A glutamate on a helix is the most distinctive residue of this site, with the starting binder's CDR2 loop gathered around it through backbone hydrogen bonds. The target is a rhodanese domain-containing protein from Bdellovibrionota, possibly just one domain of it, and the binder is a nanobody. All structures and binding outcomes here are computed, not measured.

Target sequence: MEIVPSKVAGWIEQNKEFNFLDVRRDDEREKSTLGGFHIPLHELEARYQELPRDKKPLIIYCHHGVRSLYATQFLKYHGYDALSLAGGIDLWSQEIDPSIPRY

Starting nanobody: EVQLVESGGGLVQPGGSLRLSCAASGSISGFDIQAWYRQAPGKGRELVAGIFKLGSAFYADSVKGRFTISRDNAKNTLYLQMNSLRPEDTAVYYCAFINIEETEDTLTDYWGQGTLVTVSS

Computed backbone of the complex, before any changes:
């Protein structure tokens, strides 16, 4: 239920359609972002139905990949094609795009 | 600090049922997640089911439809009802109470000692 940054980067190069979901806090999103939908983990239980039912893969990320694992299990149970970005935005900054600020 | 004690494990035939309990030494309602994990011999620990703070439950694909997680906040107890048990469900089952650290994307977690479930004819 995890996906490594290099595979997601490959999807971007191939113009594969998918959605990102950021489950970090508002202040974290202001510091750094991969874009996509944003619902902090504490709000996900109340707000997950805001996410589209478009059958695209949903790649869930947080800072290091801990919060996103729990979000992924929750969303998979509710029928989303959910995967957690291994290592979060921090690993993405290190391995894929160094222009993404680390914090 | 909270202490957790699991009970209800045992030997059961395939197709049978067991109900696991996890008694906590203090209030369970303040944790972000209460969950059951399991670890089969020679395997890593895997998430089985969990409940978010507001009461939404979630399950691993391997147990969906067969297991039901529930809790009783007044008794500080978490439950796992396991139905239609299979040999691959054989494992030590652990309960865990988890707070997610907002600033470092880490966990503060508390674990029980585990209860053995054996599904065998």

Numbering runs sequentially along each chain, with no antibody scheme. That glutamate is the target's Glu45. Nearby helical residues Tyr70, Gln73, Phe74 and Tyr77 offer a largely aromatic surface, while CDR3 reaches the target's Arg25, His63, His64 and Arg67. Each candidate carries one binder edit and is compared with the parent, meaning the best design so far.

Asp105Ser, in CDR3, gives a predicted gain. The aspartate lies against the target's His63, His64 and Arg67, with a hydrogen bond to the His64 backbone and a salt bridge to Arg67. Serine instead hydrogen-bonds to His63 and uses its own backbone to reach Arg67. A small neutral group may suit this pocket because a carboxylate is costly to strip of water, even with an arginine partner. This candidate becomes the parent.

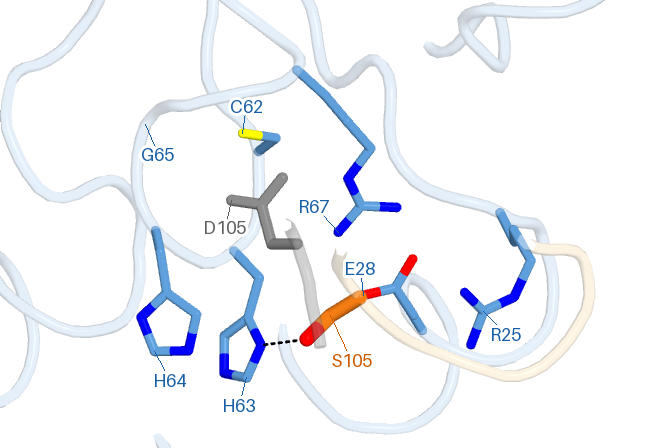
Asp105Ser near the target's His63, His64 and Arg67, with the old side chain gray, the new one orange and target residues blue. The close-ups each come from a single predicted structure, whose polar contacts are dashed; only those that persist from model to model count as bonds in the text.

Phe52Ser is predicted to weaken binding. The CDR2 phenylalanine rests against the target's Leu41, Glu45 and Phe74, whereas serine keeps no consistent contact and the nanobody adopts a different pose. The ring probably helps seat the loop on this mostly greasy patch.

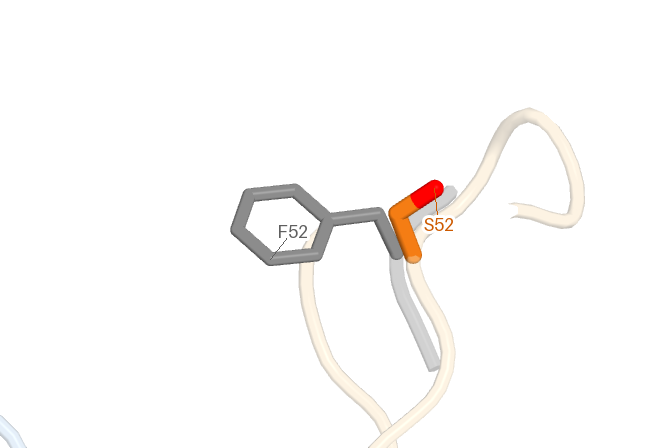
Phe52Ser, with the old binder laid onto the new pose and no target residue close enough to draw.

Phe52Val brings a large predicted loss. The complex can no longer be modelled reliably, so there are no new contacts to read. Valine is hydrophobic but short and branched, and presumably cannot span the target's Leu41 and Phe74 as a ring does. Why it fares worse than serine is unclear.

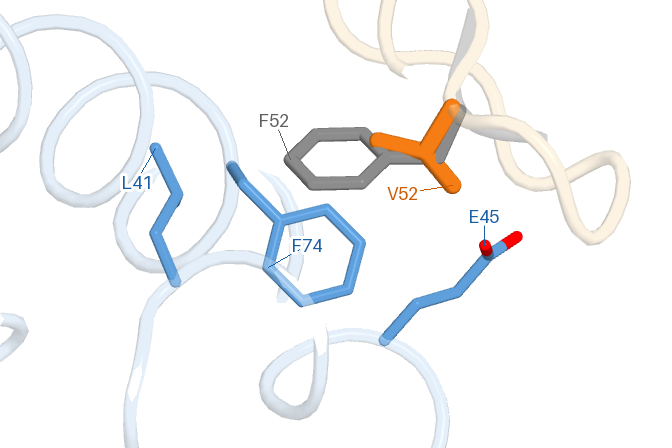
Phe52Val laid onto the parent's pose, beside the target's Leu41, Glu45 and Phe74.

Glu104Gln leaves predicted binding about the same. Both versions of this CDR3 residue hydrogen-bond to the target's Arg25 through their backbone, which would explain why the charge matters little. The parent keeps Glu104.

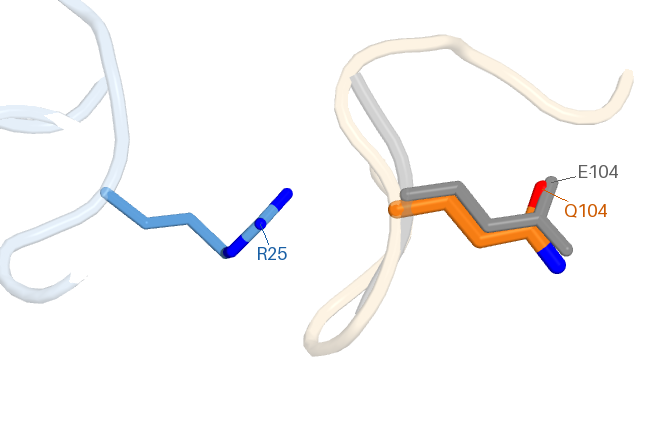
Glu104Gln beside the target's Arg25.

Ser56Ala ties with the parent in silico. Alanine gives up the CDR2 serine's side-chain hydrogen bond to the target's Glu45, but retains the backbone bond and the contact with Glu45 and Phe74. The hydroxyl looks dispensable, although the edit is not carried forward.

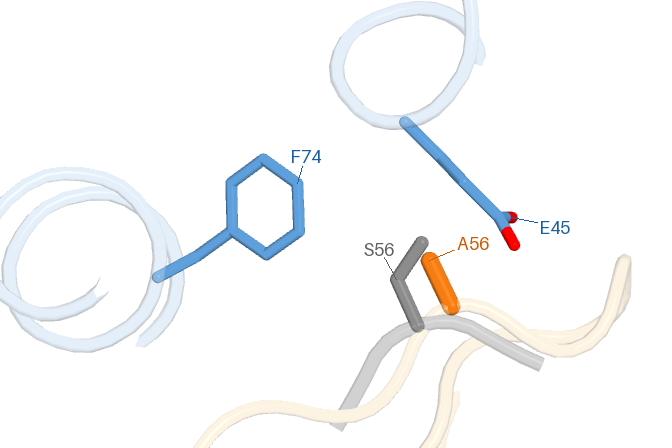
Ser56Ala next to the target's Glu45 and Phe74.

Ile98Ala underperforms in silico. Isoleucine, at the base of CDR3, leans on the target's Tyr70, which alanine only grazes. Less hydrophobic cover for that ring is the likely cost.

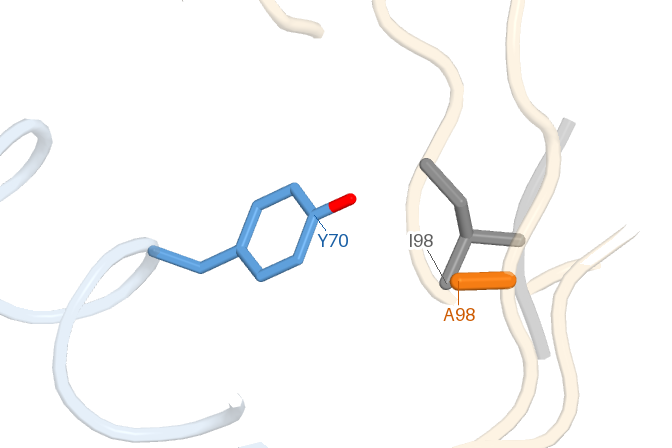
Ile98Ala facing the target's Tyr70.

Ser56Tyr is predicted to weaken binding sharply. Serine fits closely against the target's Glu45 and Phe74, and with tyrosine no dependable binding mode emerges. Since alanine is tolerated, the trouble is probably the added bulk.

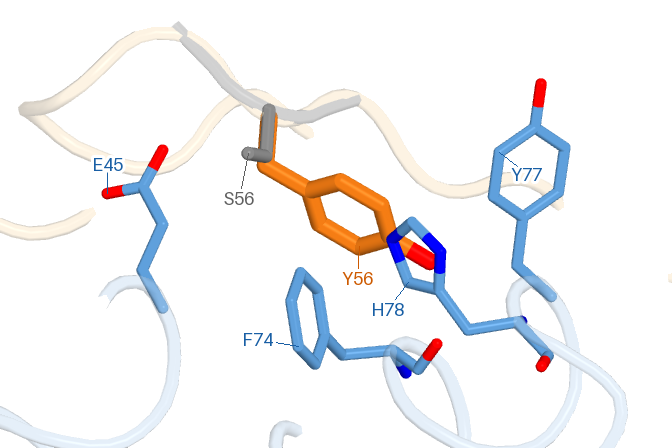
Ser56Tyr laid onto the parent's pose, among the target's Glu45, Phe74, Tyr77 and His78.

With Ser105Asn, the result is a predicted loss. Asparagine reproduces serine's interactions with the target's His63 and Arg67, so the contacts do not explain the difference. Taken with the aspartate result, it suggests that this pocket prefers a smaller side chain, and that removing the charge is not enough.

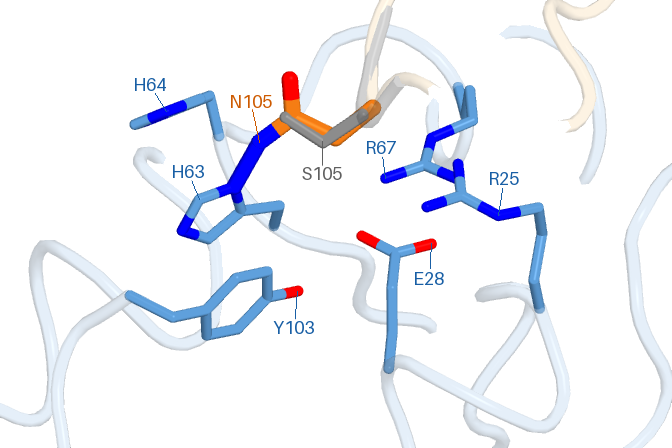
Ser105Asn near the target's His63, His64 and Arg67.

Phe58Tyr outperforms the parent in silico. Either ring at this CDR2 position lies against the target's Gln73, Phe74 and Tyr77. The hydroxyl makes no identified new bond, and the binder's framework Tyr37 actually loses its hydrogen bond to the target's Tyr70. A more polar ring edge might suit this spot, but the contacts leave the cause open. The new parent carries Asp105Ser+Phe58Tyr.

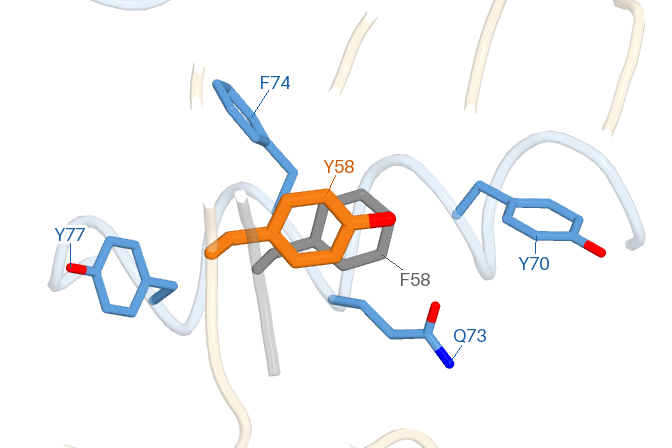
Phe58Tyr against the target's Gln73, Phe74 and Tyr77.

Gly55Ser produces a steep predicted loss. The CDR2 glycine gives a backbone hydrogen bond to the target's Glu45, while the serine variant has no trustworthy pose. Glycine can adopt backbone angles that strain other residues, and this turn may depend on them.

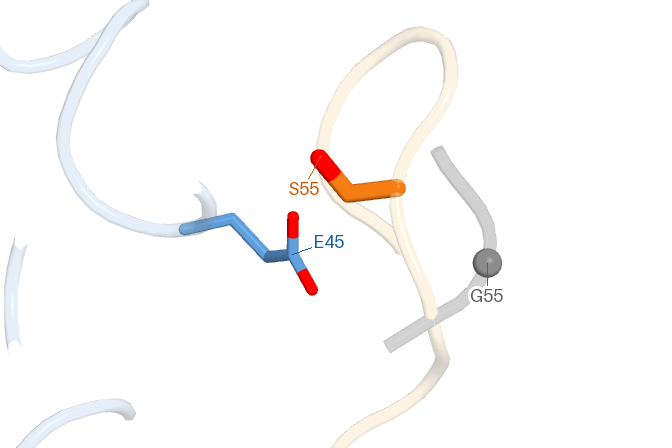
Gly55Ser near the target's Glu45.

Phe52Trp makes no appreciable difference to predicted binding. Tryptophan keeps the contacts with the target's Leu41, Glu45 and Phe74 and also reaches Leu44. The patch seems to accept either aromatic side chain without rewarding the extra surface, so Phe52 stays.

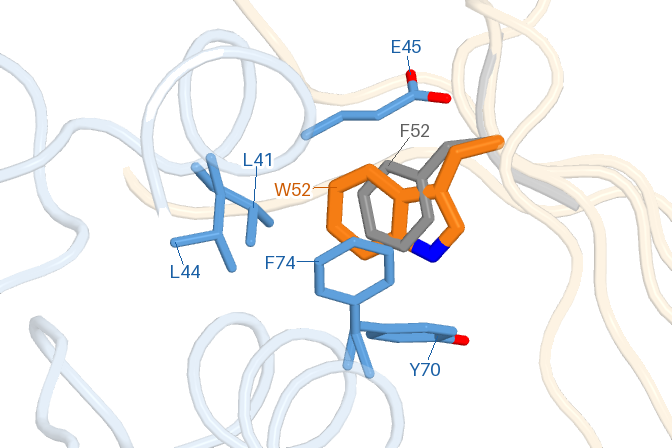
Phe52Trp among the target's Leu41, Leu44, Glu45 and Phe74.

Ser105Asp, which restores the starting residue alongside Tyr58, underperforms badly in silico. The salt bridge to the target's Arg67 and the bond to the His64 backbone return, replacing serine's hydrogen bonds.

Other contacts shift too. The binder's Asp32 and Glu102 gain hydrogen bonds to the target's His42, and the binder's Ile100 meets Arg67. Meanwhile, its Phe52 loses touch with the target's Leu41, its Glu104 with Arg25, and its Leu107 with Arg67. Accommodating aspartate seems to disturb a wider arrangement, and the new polar bonds do not make up for it.

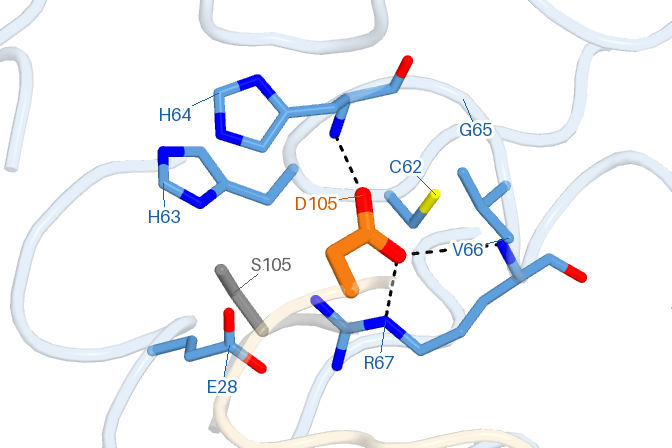
Ser105Asp beside the target's His63, His64 and Arg67.

Ser56Asn is predicted to weaken binding. Asparagine maintains both the backbone and side-chain hydrogen bonds to the target's Glu45, so no missing contact accounts for this. The series points to size: serine and alanine are comparable, asparagine is worse, and tyrosine is much worse.

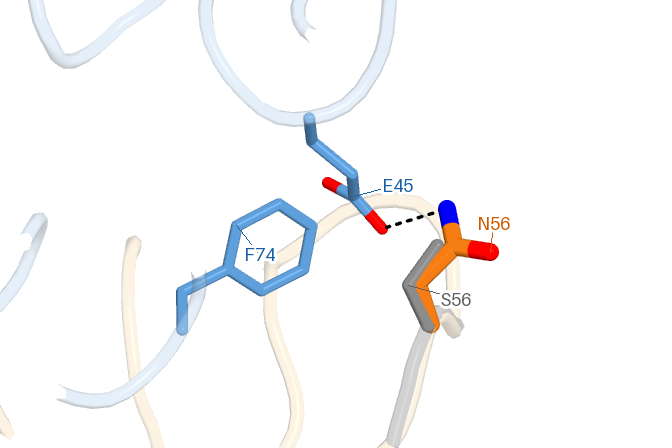
Ser56Asn by the target's Glu45 and Phe74.

For Gly55Tyr, the predicted loss is large. Where glycine bonds to the target's Glu45 through its backbone, tyrosine leaves the nanobody without a credible placement. Small and large replacements both fare poorly, which suggests that the turn has little tolerance for a side chain.

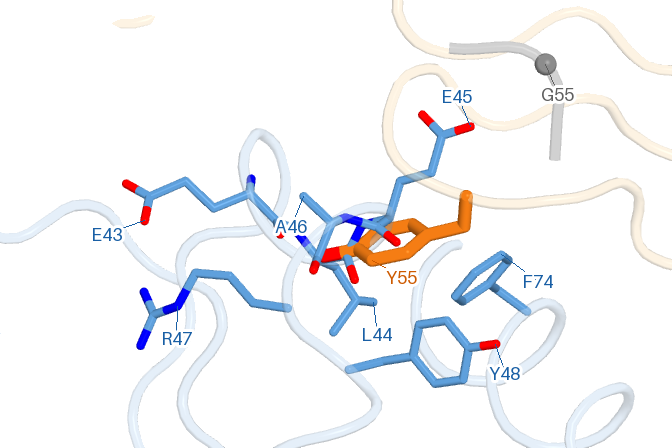
Gly55Tyr laid onto the parent's pose, near the target's Leu44, Glu45 and Tyr48.

Thr103Glu falls far behind the parent in silico. This CDR3 residue only brushes the target's Arg25, before and after, and the contacts offer no explanation. One possibility is that another acid between the binder's Glu102 and Glu104 unsettles the loop. An acid placed near an arginine does not necessarily pair with it.

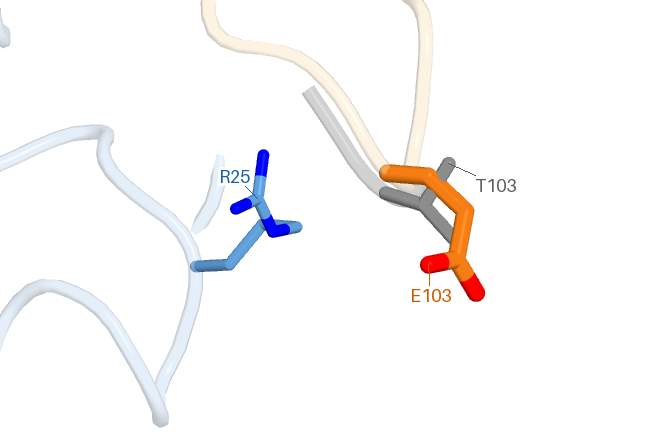
The binder's Thr103Glu edit near the target's Arg25.

Tyr59Ile is predicted to weaken binding substantially. The CDR2 tyrosine contacts the target's Tyr77, and with isoleucine the pose becomes uncertain. The ring may matter for that contact, for supporting the nanobody's own structure, or for both.

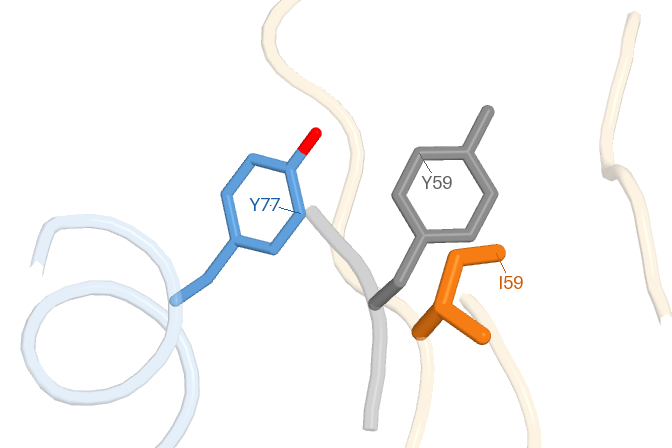
Tyr59Ile beside the target's Tyr77.

Ile33Gly results in a heavy predicted loss. The CDR1 isoleucine presses against the target's Tyr70, whereas the glycine variant yields no convincing complex. Removing the side chain probably uncovers the ring and may also loosen the binder's backbone.

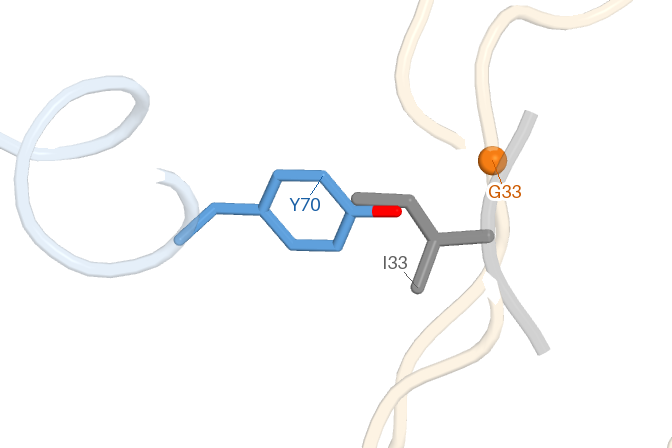
Ile33Gly opposite the target's Tyr70.

Leu54Tyr underperforms by a wide margin in silico. The backbone hydrogen bond from this CDR2 position to the target's Glu45 survives, but leucine's close fit against that residue disappears. Apparently the larger, stiffer ring cannot take its place, so the hydrogen bond alone is insufficient.

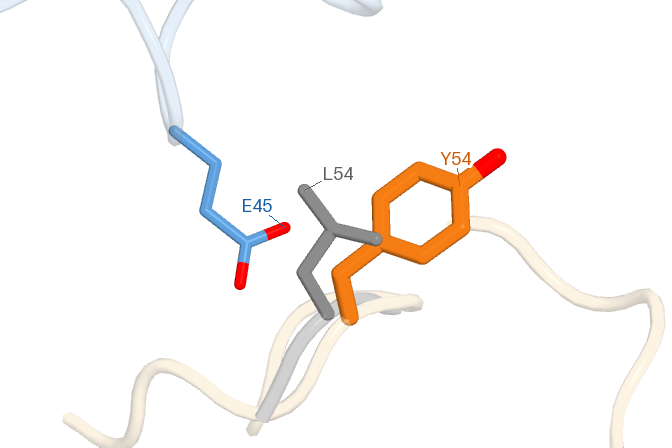
Leu54Tyr at the target's Glu45.

Asp109Glu is predicted to strengthen binding. The CDR3 aspartate hardly reaches the target's Tyr70, while glutamate forms a hydrogen bond to it. An extra methylene plausibly brings the same charge within range of the tyrosine's hydroxyl, and the edit is kept.

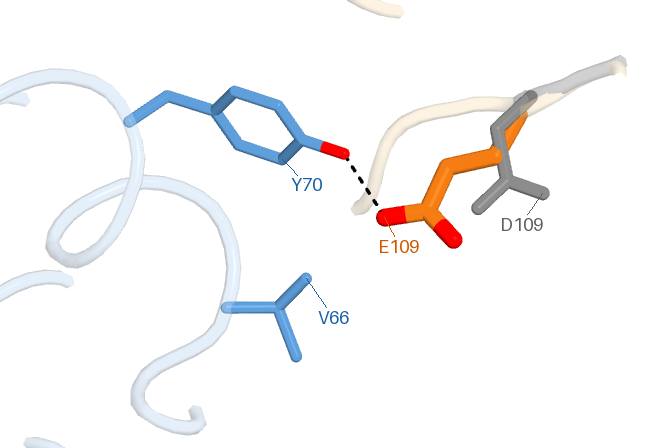
Asp109Glu near the target's Val66 and Tyr70.

The best design overall is Asp105Ser+Phe58Tyr+Asp109Glu, a large predicted gain over the start, with a confidently modelled interface.

Final nanobody: EVQLVESGGGLVQPGGSLRLSCAASGSISGFDIQAWYRQAPGKGRELVAGIFKLGSAYYADSVKGRFTISRDNAKNTLYLQMNSLRPEDTAVYYCAFINIEETESTLTEYWGQGTLVTVSS

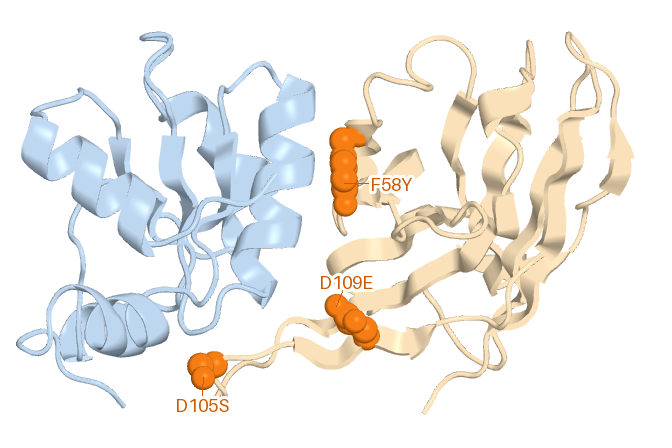
The whole final complex, with the target pale blue, the binder pale orange and the side chains that differ from the start as orange spheres.

Around the target's Glu45, the predictions favor a compact CDR2 turn that hydrogen-bonds through its backbone: leucine at binder position 54, glycine at 55, and serine or alanine at 56. Position 52 needs an aromatic side chain, phenylalanine or tryptophan, to cover the target's Leu41 and Phe74. Tyrosines at binder positions 58 and 59 suit the surface around the target's Tyr77.

The target's Tyr70 is best served in these models by hydrophobic cover from the binder's Ile33 and Ile98, plus a hydrogen bond from Glu109. The binder's Leu107 also touches that ring, though it goes untested. Beside the target's His63, a small neutral serine is favored at binder position 105, while the backbone contact from position 104 to the target's Arg25 works with glutamate or glutamine.

The predictions argue against adding bulk to the CDR2 turn, trimming the side chains that cover the target's aromatic rings, and putting acids at binder positions 103 or 105 just because an arginine lies nearby.